The target is a PH domain-containing protein from Hirschia.

Target sequence: MPKADMELDRWLKGLTQIIGEVLWRDWDPMDINEDPTSIDVYDPLVPGILRLLLNDAEPSEVADHLWKLEEEDLKLSVSQADTVDAANMLVNETHIYMDEHPQPNTYK

Starting minibinder sequence: MSKKKKKKKESDKEGKDKILRLGKLMAAELKEWAESLEDEDDKEFIEELIEIAEEKFERYAENLDPEVFAFYVKMSIKVIAEILEELAQ

A model of the two together, with the target as the first chain:
Amino acid sequence: MPKADMELDRWLKGLTQIIGEVLWRDWDPMDINEDPTSIDVYDPLVPGILRLLLNDAEPSEVADHLWKLEEEDLKLSVSQADTVDAANMLVNETHIYMDEHPQPNTYK
Amino acid sequence: MSKKKKKKKESDKEGKDKILRLGKLMAAELKEWAESLEDEDDKEFIEELIEIAEEKFERYAENLDPEVFAFYVKMSIKVIAEILEELAQ
Repeated sequence: MPKADMELDRWLKGLTQIIGEVLWRDWDPMDINEDPTSIDVYDPLVPGILRLLLNDAEPSEVADHLWKLEEEDLKLSVSQADTVDAANMLVNETHIYMDEHPQPNTYK
Repeated sequence: MSKKKKKKKESDKEGKDKILRLGKLMAAELKEWAESLEDEDDKEFIEELIEIAEEKFERYAENLDPEVFAFYVKMSIKVIAEILEELAQ
């Protein structure tokens, strides 16, 4: 595997891990995070959120996405404030990561 | 264990066994769809995602409450299908 591809892959895995951790730690609409074996239960949701964040989504756009997941896929009543707080955390944590770890340039 | 708790635990296991069988069936359908992809790298990528999901279905059928397990199976299948649809374009 070329060195540049390995750097981008490693960078994406780090960002993916951060998103998964925030979803489990700070969002957790199913209230499952007291069970450590559930740490990756929200991982299927990461690609959609990653796509939003890589396209510079505003916190309100991330909150709208989470709200749709809560209403349409989970069928749960979640406070709007909790959803907004989780969205802010997703944006803030990934911005810190990207500031500290610039996306690798995989093309000359 | 009370009579109600034992009956609920047995019902939960039956529900999760049904969800697991459905998840495996849908994963098999996704594998068949993936065979139509022209790009071999895309095919290998999506097949790896499906295999990871199947492994987690087996583990989570034992560990999660039925509602959480149903969510995991549904969202895993939904997201993989969405990726497949994009790759097929």

All structures here are computer models of binder and target together, and all outcomes are predictions drawn from them, not measurements.

## Mutant 1: L64M

Does the binder's L64M mutant hold the target more tightly than the reference (the best design so far, here the starting one)?

No, predicted binding is weaker. Leucine and methionine at this loop position both rest against target V41, but in the mutant, binder F71 loses contact with target Y42. The longer, more flexible methionine may shift how the neighboring helix sits.

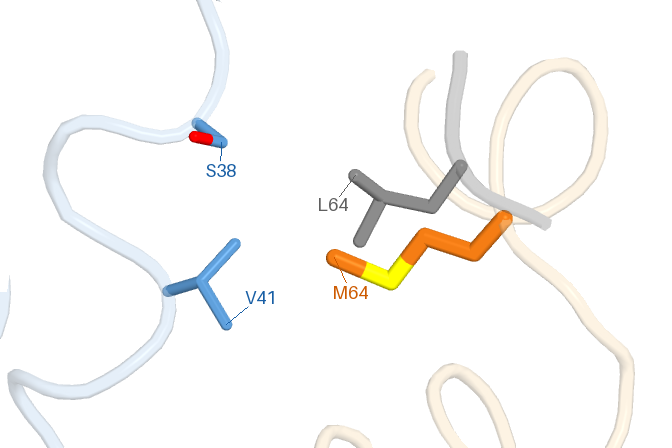
L64M near target S38 and V41, with the old side chain in gray, the new one in orange and target residues in blue. In every panel, a dashed line is a polar contact in that particular model; a bond that most other predictions lack is treated as absent in the text.

## Mutant 2: K56D and Y72A

What is the verdict on K56D with Y72A?

Strongly detrimental, by prediction. In the reference, binder K56 in helix 2 forms a salt bridge with target D40, while binder Y72 in helix 3 lies against target V41 and P44. The mutant cannot be placed reliably on the target. Aspartate may repel D40, and alanine removes a broad packing surface, but the two effects cannot be separated here.

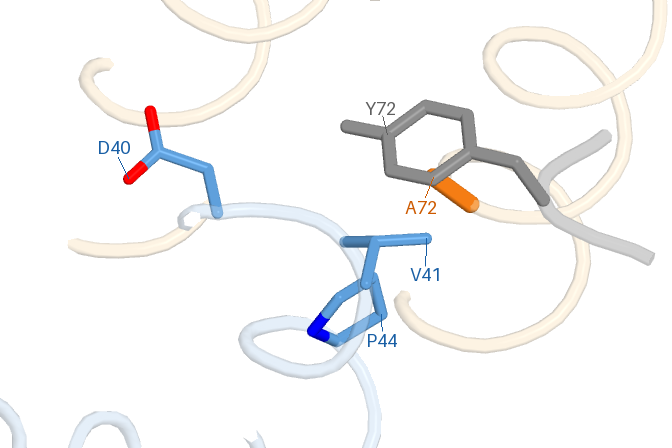
Y72A, shown with target D40, V41 and P44.

## Mutant 3: R59Q

Is the R59Q mutant a poorer binder than the reference?

Yes, it is predicted to be far poorer. Binder R59, in helix 2, also makes a salt bridge to target D40, and with glutamine there the model finds no dependable binding arrangement. Glutamine can form hydrogen bonds but has no charge, which suggests that the starting interface leans on this charge pair.

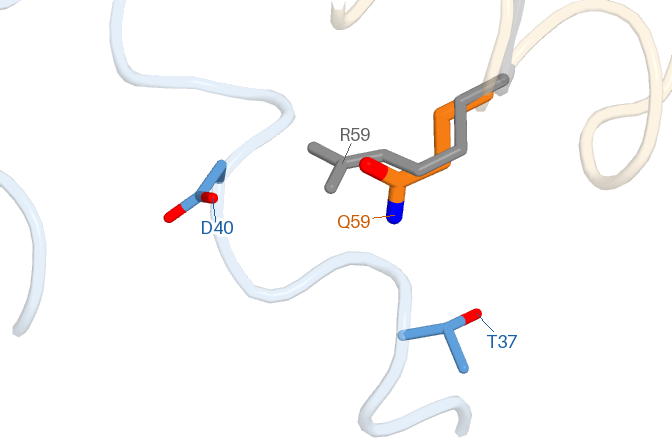
R59Q beside target T37 and D40.

## Mutant 4: K56M

Does K56M tighten binding relative to the reference?

No, binding is expected to be much weaker. Methionine keeps roughly the reach of binder K56 but lacks the charge that pairs with target D40, and the mutant's position on the target becomes uncertain. A long side chain alone is apparently not enough at this site.

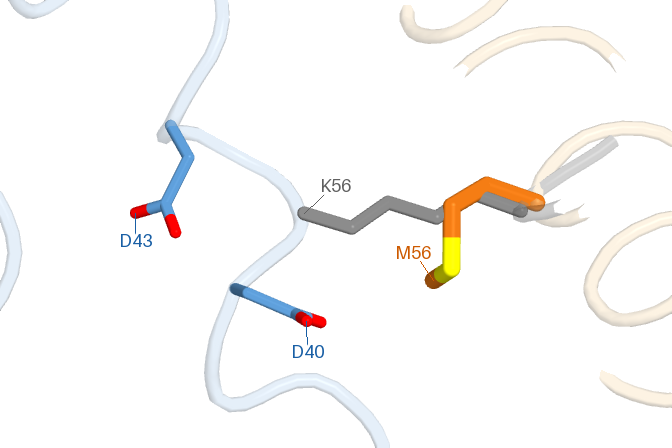
K56M, with target D40 and D43.

## Mutant 5: Y72F and V79L

How do Y72F and V79L fare together?

They are predicted to be very harmful. In the reference's helix 3, Y72 presses on target V41 and P44, while binder V79 only grazes target P44 and P47. The mutant gives no trustworthy complex to inspect. The missing tyrosine hydroxyl could matter, or the larger leucine could crowd the prolines, so neither edit can be singled out.

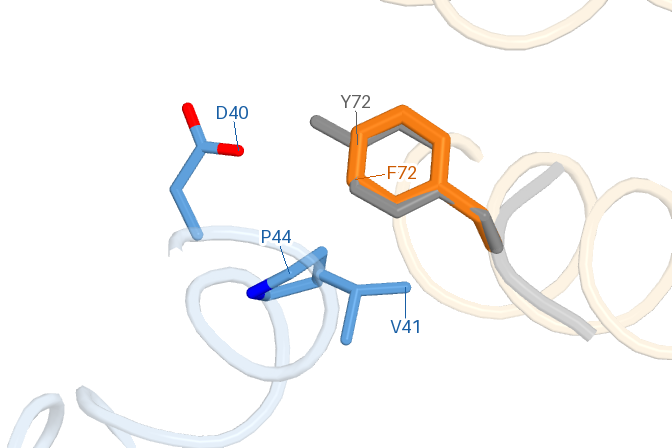
Y72F alongside target D40, V41 and P44.

## Mutant 6: E86L

Does E86L make a poorer binder than the reference?

No, an equivalent one in the model. Binder E86, near the end of helix 3, forms a salt bridge with target R51, whereas leucine makes no lasting contact. The bridge seems to add little, perhaps because water competes for charges near a helix end. The reference keeps E86.

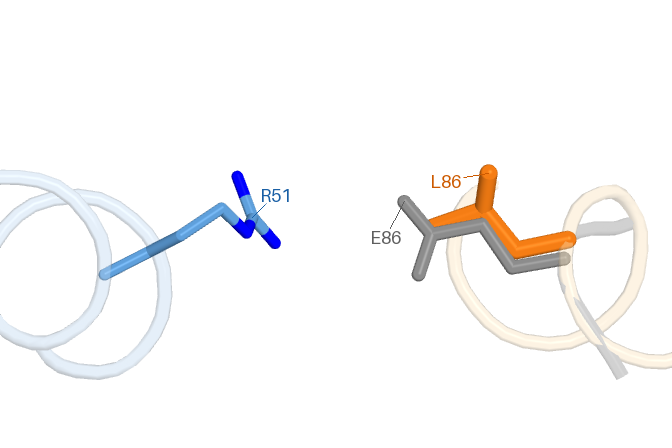
E86L and target R51.

## Mutant 7: R59P

Does the R59P mutant bind more tightly than the reference?

No, computed binding is far weaker. Proline cannot replace the salt bridge from binder R59 to target D40, and no convincing complex emerges. It also lacks the backbone hydrogen that a helix uses for bonding, so distortion of helix 2 may add to the loss.

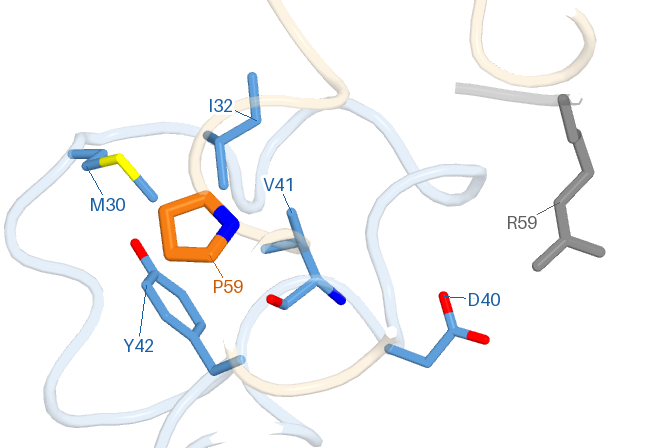
R59P overlaid on the reference's pose, with target M30, I32, D40, V41 and Y42.

## Mutant 8: M75A

What is the verdict on M75A?

Highly beneficial, by prediction, and this mutant becomes the reference. Binder M75 in helix 3 lies against target L45 and D73, while alanine meets target P44 instead. Binder V79 now settles onto target P44 and P47, although binder K74 loses its hydrogen bond to the backbone of target D73.

A plausible reading is that methionine props the helix away from the prolines and alanine lets it sit closer. A residue can make contacts and still be too large for the best fit.

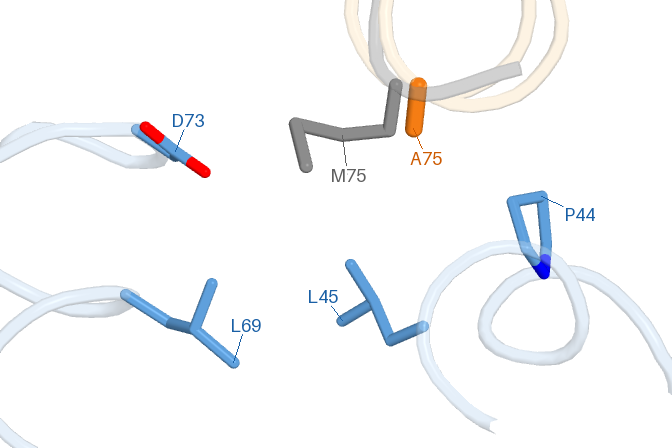
M75A among target P44, L45, L69 and D73.

## Mutant 9: K24L and Y72F

Is the mutant with K24L and Y72F a poorer binder than the new reference?

Yes, it is modeled as much poorer. Binder K24 in helix 1 has no consistent target contact, whereas binder Y72 covers target V41 and P44. The mutant has no reliable placement. Suspicion falls on the lost tyrosine hydroxyl because position 72 is at the interface, but K24L could also disturb the binder itself.

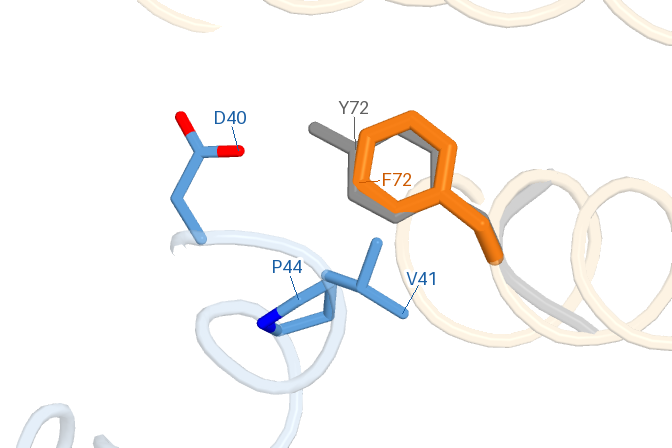
Y72F superimposed on the reference's pose, near target D40, V41 and P44.

## Mutant 10: K3F

Does K3F give tighter binding than the reference?

No, predicted binding is essentially unchanged. Binder position 3 lies at the start of helix 1, where neither lysine nor phenylalanine keeps in touch with the target. An aromatic ring presumably adds little without a surface to meet, and the edit is not kept.

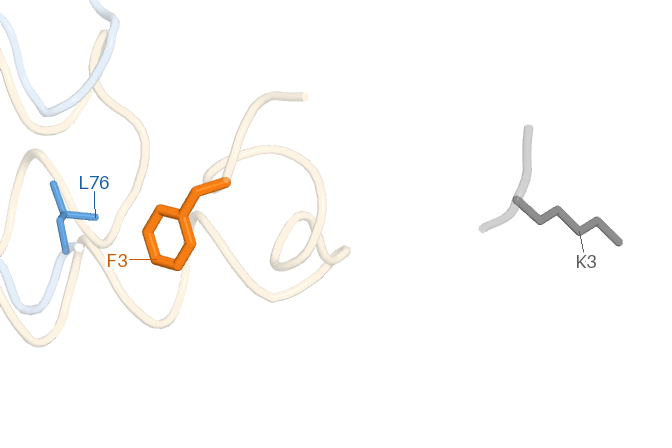
K3F and target L76, with the reference binder laid onto the mutant's pose.

## Mutant 11: Y60H and D65P

How does the pairing of Y60H and D65P turn out?

It is predicted to be beneficial, and both edits join M75A in the reference. Binder Y60 in helix 2 hydrogen-bonds to target D40 and the backbone of target T37, and touches target V41. Histidine retains only the D40 bond, but binder N63 gains contact with target T37, and binder L64 with target S38.

Binder position 65, in the loop, makes no steady contact before or after. The smaller histidine may let the loop approach, or proline may stiffen it in a useful shape, so the credit belongs to the pair.

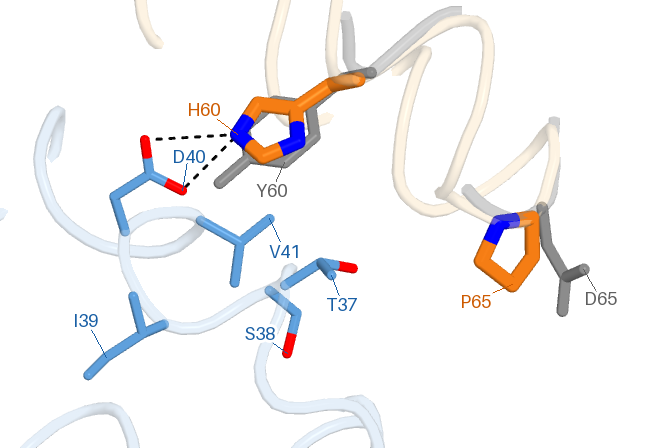
Y60H and D65P, with the target stretch from T37 to V41.

## Mutant 12: R59F and S76T

Do R59F and S76T together make a poorer binder than the reference?

No, the two designs are predicted to be equivalent, and the reference stands. By now binder R59 only brushes target D40, which may explain why its charge is dispensable here despite the R59Q and R59P results. Phenylalanine leans on target T37, while binder N63 loses that contact.

In helix 3, serine and threonine at binder position 76 both just skim target P44. Binder V68 and F71 gain contact with target V41, without evident benefit.

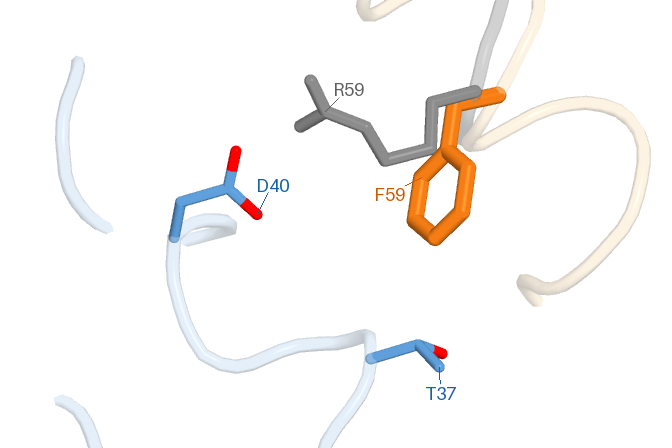
R59F in the double mutant, with target T37 and D40.

## Mutant 13: R59F

Does R59F alone bind the target more tightly than the reference?

No, modeled binding stays about the same, and the edit is not carried forward. Again, arginine's faint touch on target D40 gives way to a ring against target T37, and binder N63 loses its contact there. One contact appears to be traded for another of similar worth.

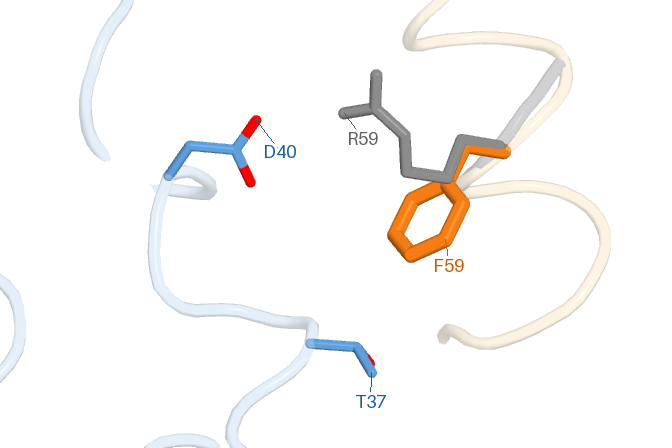
R59F as a single edit, beside target T37 and D40.

## Mutant 14: V68E and Y72V

What is the verdict on V68E with Y72V?

Severely detrimental, according to the prediction. In the reference's helix 3, V68 sits against target M30, and binder Y72 against target V41 and P44. The mutant cannot be positioned with confidence. Glutamate would bring a charge to a nonpolar contact, and valine has much less reach than tyrosine. Either or both could account for the loss.

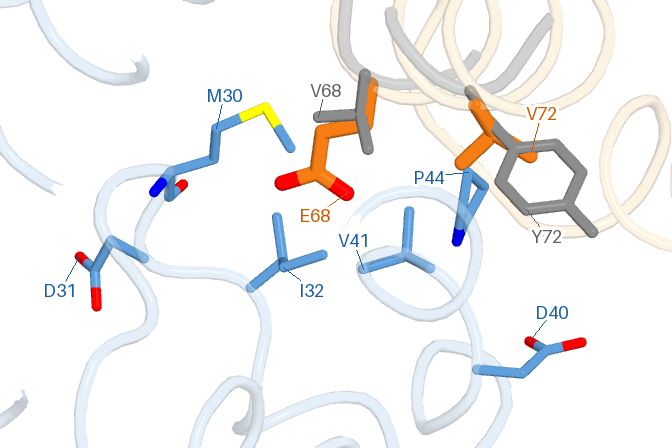
V68E and Y72V overlaid on the reference's pose, with target residues including M30, V41 and P44.

## Mutant 15: A75G and V79T

Is the mutant carrying A75G and V79T a poorer binder than the reference?

Yes, it is expected to be far poorer. Binder A75 fits against target P44, which glycine scarcely reaches. Binder V79 rests on target P44 and P47, whereas threonine instead hydrogen-bonds to the P44 backbone. That bond apparently cannot repay the lost nonpolar contact, and glycine may also loosen helix 3. Each edit's share is unknown.

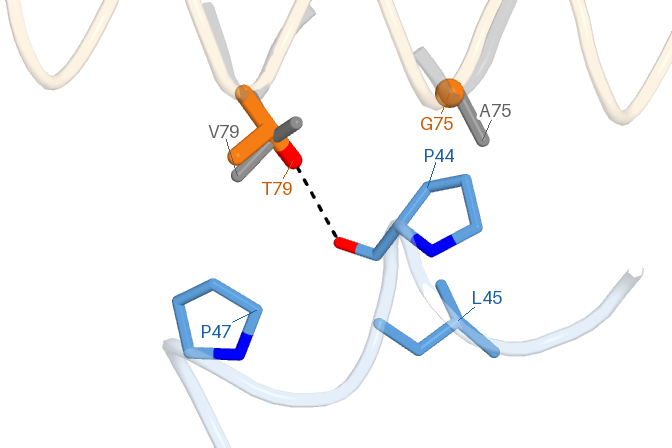
A75G and V79T, with target P44, L45 and P47.

## Mutant 16: S76T

Does S76T alone tighten binding over the reference?

No, computed binding hardly changes. Either residue at this position in the binder's helix 3 makes only glancing contact with target P44. The extra methyl group seems to find nothing useful to fill, and the reference keeps serine.

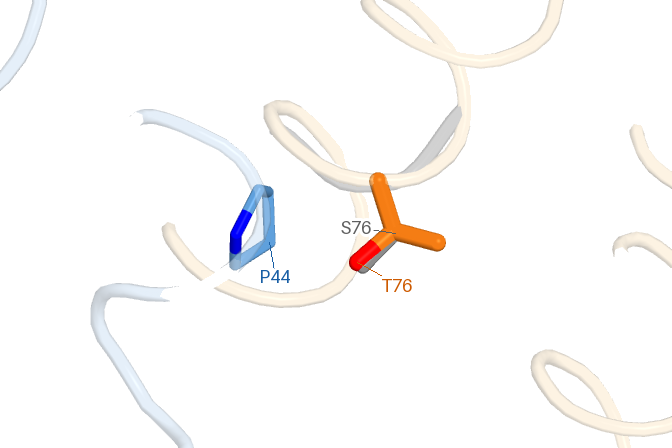
S76T next to target P44.

## What this target wants from a binder

The best design overall carries M75A, Y60H and D65P. It is predicted to bind far better than the starting design, and its interface is modeled with confidence.

Final sequence: MSKKKKKKKESDKEGKDKILRLGKLMAAELKEWAESLEDEDDKEFIEELIEIAEEKFERHAENLPPEVFAFYVKASIKVIAEILEELAQ

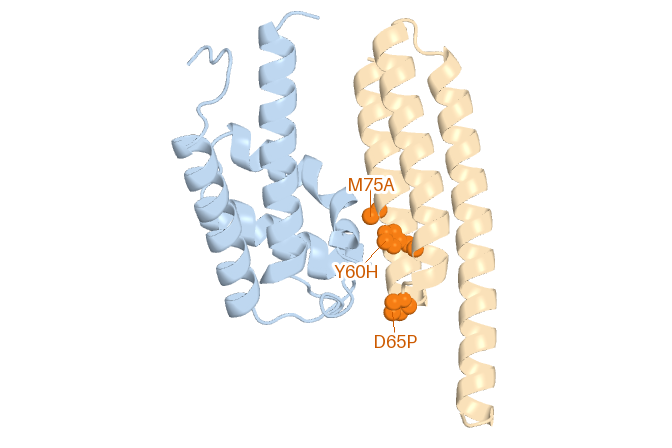
The whole final complex, with the target in pale blue, the binder in pale orange and the side chains changed by M75A, Y60H and D65P as orange spheres.

The predictions favor a close-fitting, largely nonpolar face on the binder's helix 3. Alanine at position 75, the only single edit to bring a gain, joins V79 against the target patch formed by P44 and P47. Binder Y72 covers target V41 and P44, and binder V68 meets target M30. Binder F71, never edited, spans target M30, Y42, L45 and L74.

Around target D40, they favor a positive charge at binder position 56 and a hydrogen-bonding side chain at 60, with H60 and P65 preferred as a pair. Binder N63 and L64 then meet target T37 and S38, and leucine does better than methionine at 64 in the starting design. Binder R59 appears important while it bridges to D40, but phenylalanine is tolerated once that contact fades. Binder K78 pairs with target D73, though its value is untested, and the bridge from binder E86 to target R51 appears optional.

The predictions argue against removing the charge at binder position 56, restoring methionine at 75 or putting a helix-breaking proline at 59. They also disfavor replacing Y72, placing an acid at 68, and combining glycine at 75 with threonine at 79, although those warnings all rest on paired edits.